Engineer: What surface of the target does the binder cover?

Analyst: The target is a HigA-family addiction module antidote protein from an unclassified Novosphingobium. The binder, a nanobody, covers a patch of helices and adjoining loops that mixes hydrophobic side chains with glutamates. All structures and binding effects here are computed predictions, not laboratory measurements.

Engineer: The target sequence is: MPVSGRRREPMIEPEISLALHPGDWFRTAIVEPYGVDLIELAHHLGFTREHLTALLHGVRPLDHVSAVRLEEAFGVSSEWLLRMQESFDLAQAGQRG

The starting nanobody is: QVQLVESGGGLVQAGDSLTLSCAASGRTSSLRLMGWFRQHPGKEREFVASINLRVGLTYYADSVKGRFTISRDDVKNMVYLQMNSLKPEDTAVYYCAAARVFVPGYGASAYDYWGQGTQVTVSS

Folding the sequences together gives this model.
């Protein structure tokens, strides 16, 4: 049974998710709630639509250039996004073990 | 260090159009998002529309999509809300809001600065 809806202060179940991919975070925190058009977003960020989709679903890493572009457009700290990517990469490396 | 002043509210009849304006002053270069909220009597403020000040992307609540249009004038530091096909349900105090960053919690808590509000009343 999925555990849904009844979150205490966000993230009471941190052990199920070792680390969040910054693209997945950006998709759920900004793209989806604000209804951001992906074709227009890809254009403004200088990505192909395929590249953006892969990033937002955690298939591709967020690189430094992309993090800076997101900060310039949305004000989200590029350094924070890059640290999130590093944490995700470390968690994935441990799981591959 | 940002002040927002709304104008353009008033009393109109159902089906009419009305344009709200929001003038931003102060340290506006740090702003990334400006938008409009409204508050019906006895209820919480609800999101209406917003615009990304850097790339021009716009966002609308489902209840106003197709009827309302948000736009900006960067030279004047103005944001506008064109409201067409007004309904009595659109009666509310409308607030201009601004943010330095897009953050989780896209509702009112995501905005750093607020105007005093302007009343829009739509009679049937």
């Amino acid at each position: 049974m999925p555990v849904s809806g009844r979150r205490r202060e966000p993230m009471i179940e941190p052990e199920i998710s070792l680390a969040l991919h910054p693209g997945d975070w950006f998709r759920t925190a900004i793209v989806e709630p604000y209804g951001v058009d992906l074709i227009e977003l890809a254009h403004h960020l200088g990505f192909t639509r395929e590249h953006l989709t892969a990033l937002l679903h955690g298939v591709r890493p967020l690189d430094h250039v992309s993090a800076v572009r997101l900060e310039e457009a949305f004000g989200v700290s590029s350094e924070w996004l890059l640290r999130m990517q590093e944490s995700f990469d470390l968690a994935q490396a441990g799981q591959r073990g | 260090q940002v002040q927002l002043v709304e104008s353009g509210g008033g009393l109109v009849q159902a089906g009419d159009s009305l344009t709200l304006s929001c003038a931003a002053s102060g340290r506006t270069s740090s702003l990334r998002l400006m938008g409009w909220f409204r508050q019906h009597p006895g209820k919480e403020r609800e999101f209406v529309a917003s615009i990304n000040l850097r790339v021009g992307l716009t966002y609308y609540a489902d209840s106003v999509k197709g009827r309302f249009t948000i736009s900006r004038d960067d030279v004047k530091n103005m944001v506008y809300l064109q409201m067409n096909s007004l309904k009595p349900e659109d009666t509310a105090v409308y607030y201009c809001a601004a943010a330095r960053v897009f953050v989780p919690g896209y509702g009112a808590s995501a905005y750093d600065y607020w105007g005093q509000g302007t009343q829009v009343t739509v009679s049937s």

Numbering runs sequentially along each chain. What touches what?

Analyst: The binder's R32 in CDR1, and N52 and R54 in CDR2, hydrogen-bond to the target's backbone at E72 and A73. The rest of the CDR2 contact lies over target Y34, V36, E40 and H44. CDR3 covers target I30, P33, Y34 and F74 through V76.

Engineer: Each substitution is in the binder and is compared with the working design, the best so far. What does R100E do in CDR3?

Analyst: It gives a predicted loss. R100 only grazes target G75, and the mutant has no reliable pose. Reversing the charge may be unfavorable near an acidic patch, but that faint contact explains little.

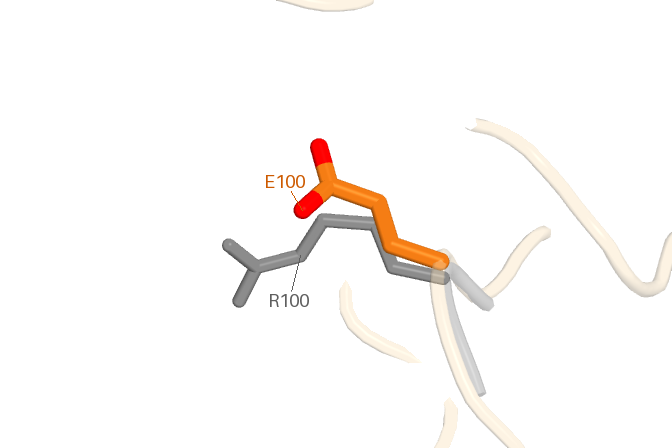
R100E is laid onto the earlier pose, with the old side chain gray and the new one orange; target residues, blue in other close-ups, are too distant to appear. Throughout, dashed lines are the polar contacts of just the one model drawn; only those that persist from model to model count as bonds in the text.

Engineer: And Y111G, later in CDR3?

Analyst: That mutant is less likely to bind, by the model. Y111 has no lasting target contact, yet with glycine the placement becomes uncertain. The ring may support the loop's shape.

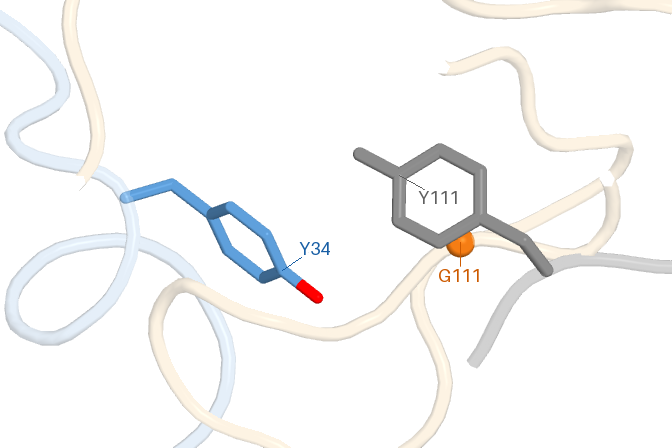
Y111G is shown with target Y34.

Engineer: What about S50V in CDR2?

Analyst: It is predicted to diminish binding. Serine makes no consistent contact, and valine leaves the pose unresolved, so the contacts offer no explanation.

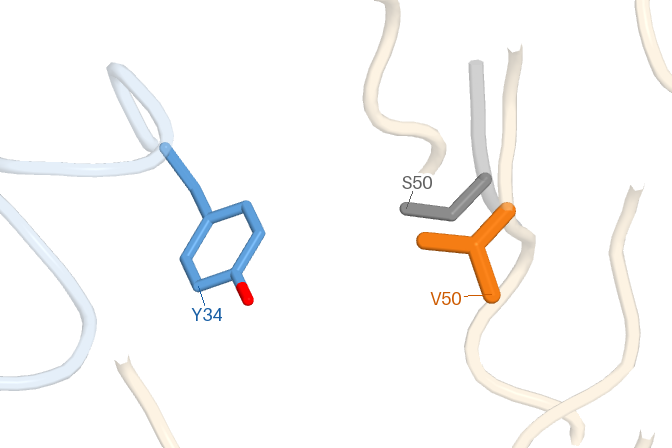
S50V is shown with target Y34.

Engineer: How does V101L fare in CDR3?

Analyst: It is predicted to destabilize the complex. V101 rests against target G75 and V76, while the leucine mutant finds no dependable fit. A longer side chain may not suit such a close approach to the target's backbone.

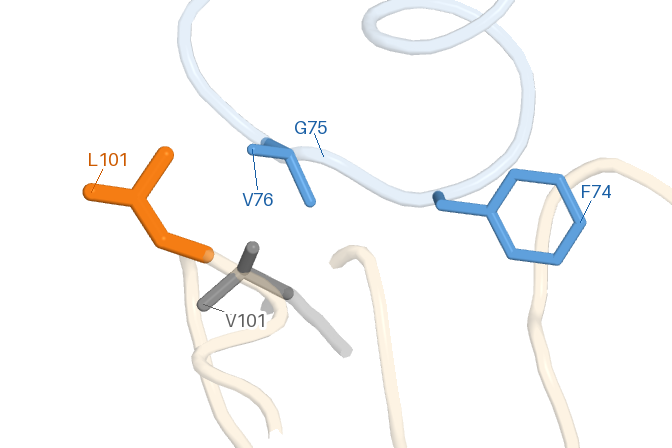
V101L is shown with target F74, G75 and V76.

Engineer: And its neighbor, F102V?

Analyst: A predicted gain, and it enters the working design. Like phenylalanine, valine contacts target I30, Y34 and F74 and shares a backbone-to-backbone hydrogen bond with F74. Elsewhere, binder V55 gains a backbone hydrogen bond to target H44, and binder P104 reaches target A29. The compact side chain may let the loops settle closer.

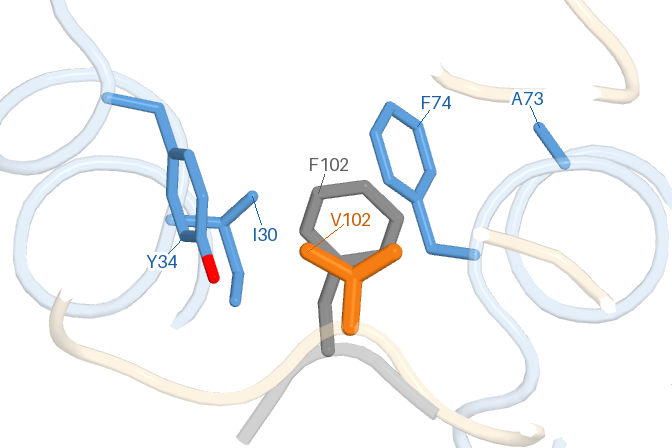
F102V is shown with target I30, Y34, A73 and F74.

Engineer: What happens with L57K in CDR2?

Analyst: The predicted loss is large. Leucine lies against target E40 and H44, and with lysine no clear pose emerges. Despite the nearby glutamate, this spot seems to favor nonpolar packing over positive charge.

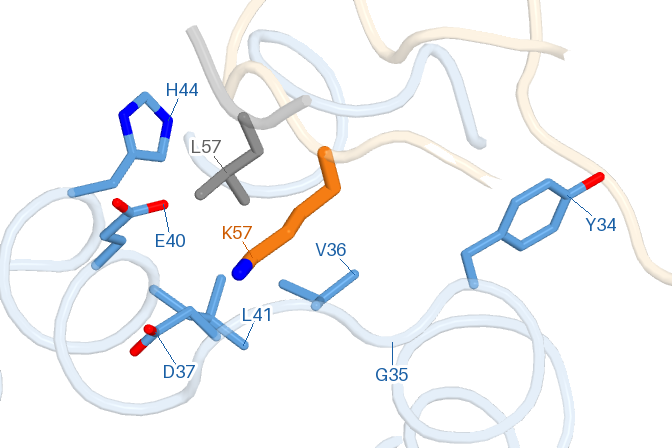
L57K is shown with target Y34 through D37, E40, L41 and H44.

Engineer: What of L33F in CDR1?

Analyst: The mutant is far less likely to bind, by the model. L33 merely brushes target Y34, and the phenylalanine version cannot be placed reliably. The ring might crowd the binder's own loops, though the contacts don't establish that.

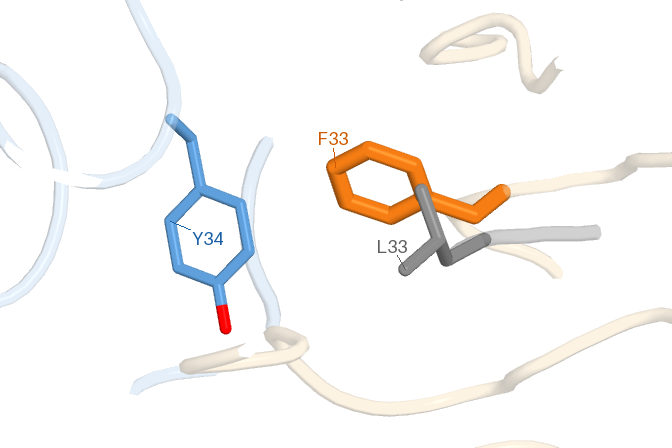
L33F is shown with target Y34.

Engineer: And R32F, next door?

Analyst: It is predicted to diminish binding sharply. Arginine hydrogen-bonds to the backbone of target E71 and E72 and leans on E72, F74 and G75. A phenylalanine side chain cannot donate those bonds, which may be why the pose becomes uncertain.

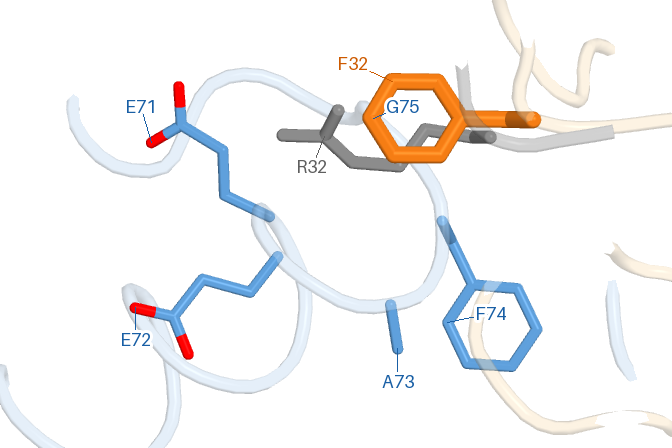
R32F is shown with target E71 through G75.

Engineer: Back in CDR3, what does V103I do?

Analyst: Predicted binding is essentially unchanged, so valine stays. Both residues hydrogen-bond to target Y34 through their backbone, which plausibly makes the extra carbon unimportant.

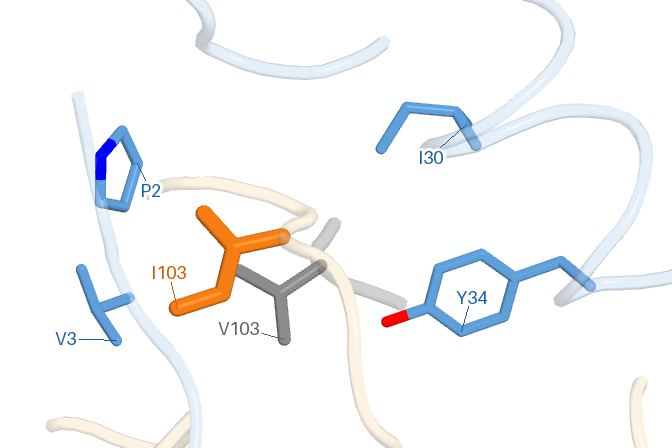
V103I is shown with target P2, V3, I30 and Y34.

Engineer: How about V102L?

Analyst: It is predicted to destabilize the complex severely. Valine's packing on target I30, Y34 and F74 and its backbone bond give way to an unresolved pose. Size alone is no explanation, since the larger phenylalanine made those contacts too. Leucine's branching may be a poor match.

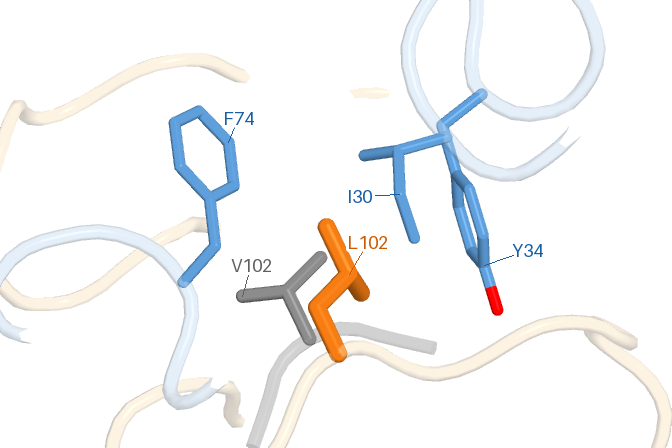
V102L is shown with target I30, Y34 and F74.

Engineer: And Y106D, also in CDR3?

Analyst: There is no appreciable predicted change, and tyrosine is kept. It touches target Y34, whereas aspartate makes no steady contact, so that packing appears dispensable.

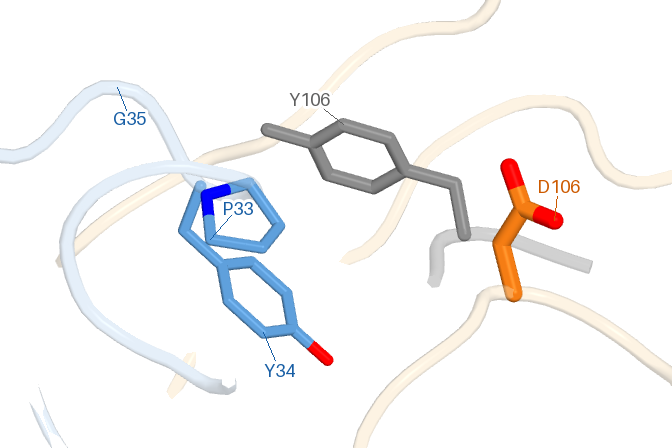
Y106D is shown with target P33, Y34 and G35.

Engineer: What does L57F do?

Analyst: It is predicted to boost binding and joins F102V in the working design. Leucine touches target E40 and H44, while phenylalanine covers V36, E40 and L41. Binder P104 also reaches target W25, although binder V55 loses its bond to H44. The ring probably makes better use of the hydrophobic surface beside the glutamate.

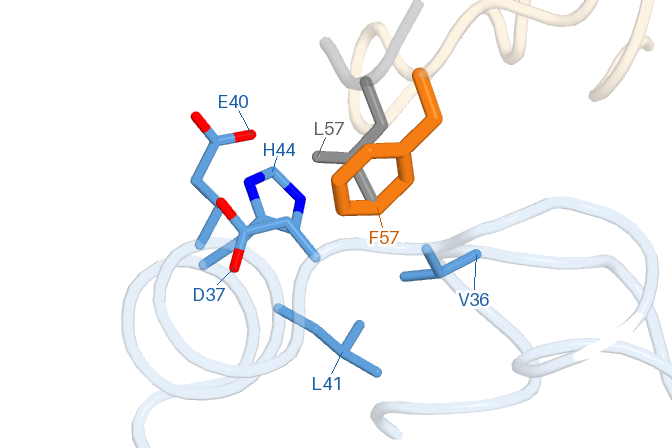
L57F is shown with target V36, D37, E40, L41 and H44.

Engineer: And R54W in the same loop?

Analyst: That brings a predicted loss. Tryptophan keeps arginine's contact with target A73 and rests on E72, but the hydrogen bond to the E72 backbone disappears. Packing seems a poor replacement for that bond and a positive charge.

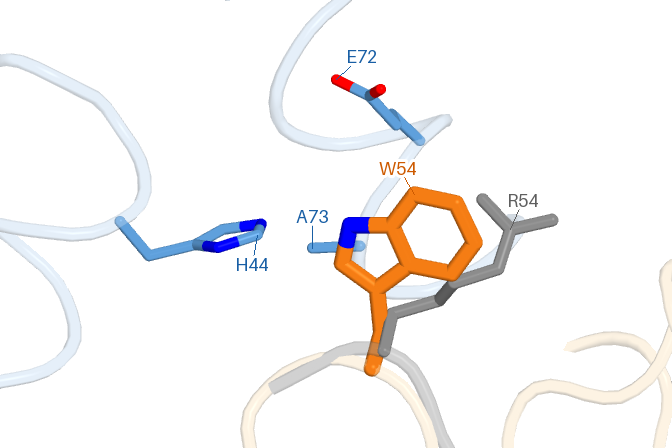
R54W is shown with target H44, E72 and A73.

Engineer: What about R32Y?

Analyst: By the model, this mutant is much less likely to bind. Arginine bonds to the backbone of target E72 and contacts E72, F74 and G75. Tyrosine bonds to the E71 backbone instead and lies on A73, F74 and G75, while binder R54 loses its own bond to E72. As with phenylalanine, a neutral ring seems unable to stand in for arginine.

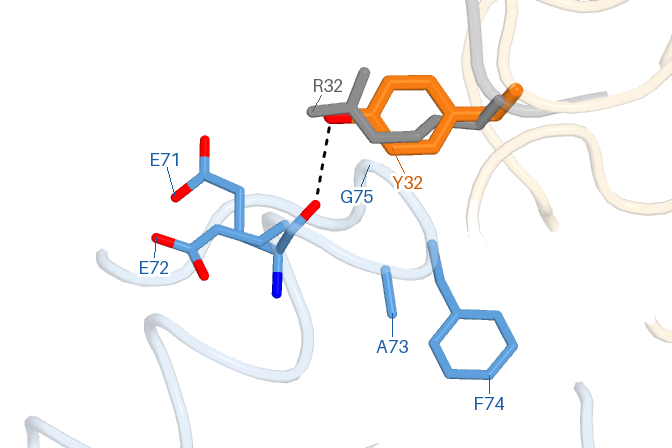
R32Y is shown with target E71 through G75.

Engineer: How does G105P fare in CDR3?

Analyst: It gives a large predicted gain and is carried forward. Glycine's backbone hydrogen bond to target Y34 is replaced by proline packing against P33 and Y34. Binder P104 loses target W25, and binder Y106 loses its packing and hydrogen bond with P33. Proline may outweigh those losses by stiffening the loop and providing a nonpolar face.

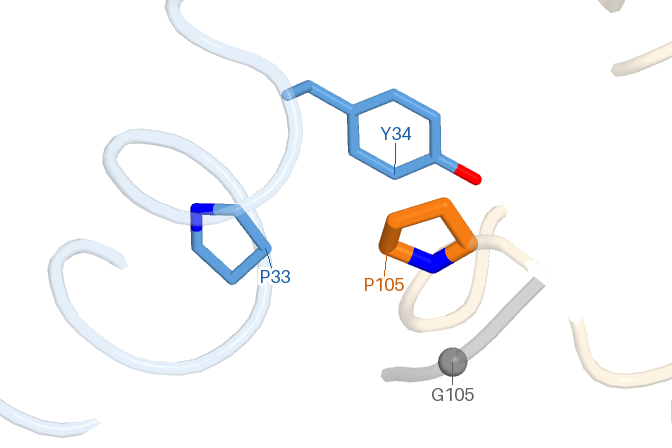
G105P is shown with target P33 and Y34.

Engineer: And V101A?

Analyst: A steep predicted loss. Alanine keeps target G75 but no longer reaches V76, and binder V55 loses contact with target A73. With leucine also unfavorable, valine appears to be the size that fits.

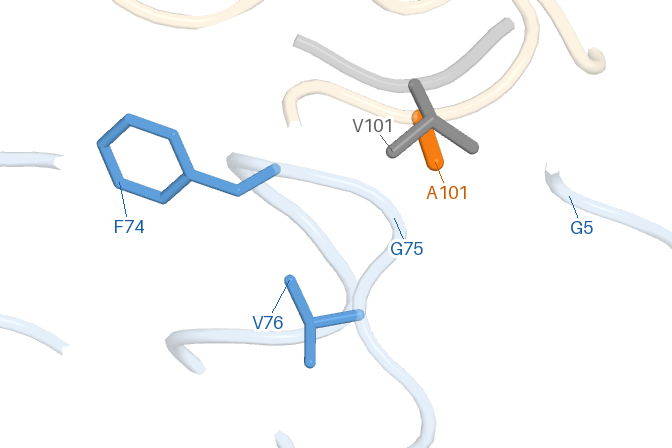
V101A is shown with target G5, F74, G75 and V76.

Engineer: What does R32Y do now that P105 is present?

Analyst: It is again predicted to diminish binding greatly. Tyrosine trades arginine's bond to the target's E72 backbone for one to E71, and contacts A73 through G75 in place of E72 and F74. Binder R54 again loses its E72 bond, suggesting that the arginines work together.

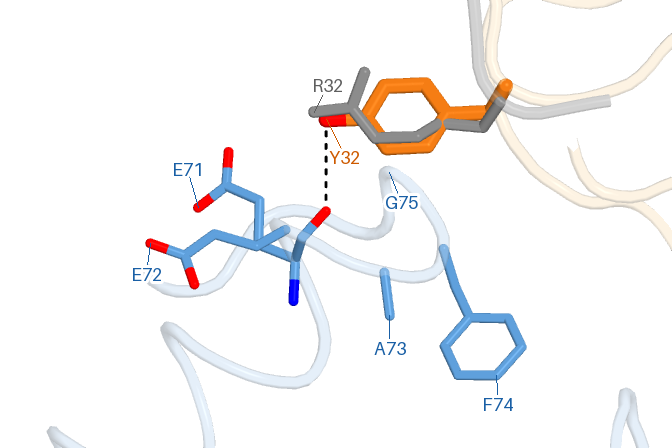
R32Y is shown in the P105 design with target E71 through G75.

Engineer: And P104D in CDR3?

Analyst: It is predicted to destabilize the complex markedly. Proline only skims target A29, I30 and Y34, while aspartate touches and hydrogen-bonds to Y34. The pose shifts: binder V103 gains target I30 and binder Y106 gains Y34, but V101 loses V76, V102 loses its Y34 packing, and V103 loses its bond to Y34. Proline probably holds the loop in a shape that serves its neighbors.

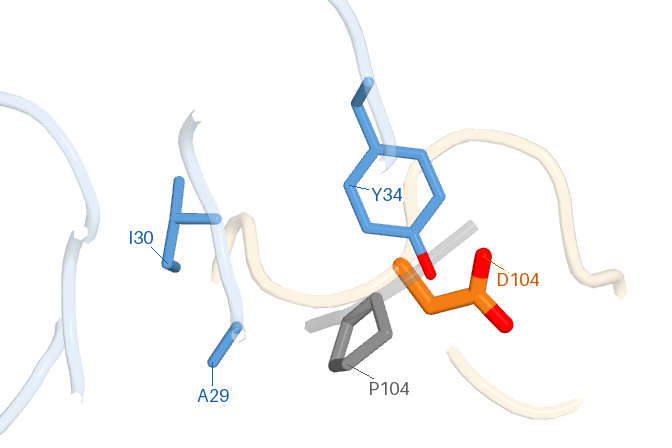
P104D is shown with target A29, I30 and Y34.

Engineer: Which design comes out best overall?

Analyst: L57F/F102V/G105P, with a large predicted gain over the start and a confidently modelled interface. Its sequence is: QVQLVESGGGLVQAGDSLTLSCAASGRTSSLRLMGWFRQHPGKEREFVASINLRVGFTYYADSVKGRFTISRDDVKNMVYLQMNSLKPEDTAVYYCAAARVVVPPYGASAYDYWGQGTQVTVSS

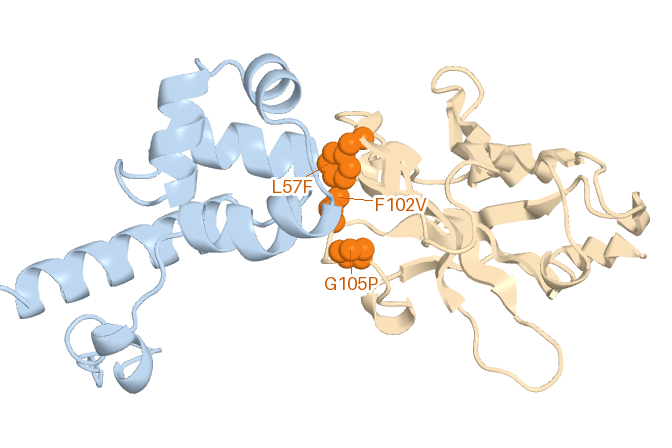
The whole final complex has the target in pale blue, the binder in pale orange and the side chains that differ from the start as orange spheres.

Engineer: So what does this target want from a binder?

Analyst: At target E72 and A73, the predictions favor hydrogen-bond donors: binder R32, N52 and R54 all engage the backbone, and R54 ends up in a salt bridge with E72. Over the hydrophobic surface they favor an aromatic ring at binder position 57, which in the final design meets target Y34, V36 and F74. Beside it, binder V55 contacts target H44 and A73, and binder Y59 contacts Y34.

In CDR3 they favor compact valines at 101 and 102, against target G75 and V76 and against Y34 and F74 respectively, with backbone bonds from 102 to F74 and from 103 to Y34. Prolines suit 104 and 105, the latter resting on target P33 and Y34. Positions 103 and 106 show some tolerance.

They disfavor aromatic replacements for R32, L33 or R54, lysine at 57, acidic residues at 100 or 104, leucine at 101 or 102, and alanine at 101. They also favor keeping S50 and Y111, even though neither steadily touches the target.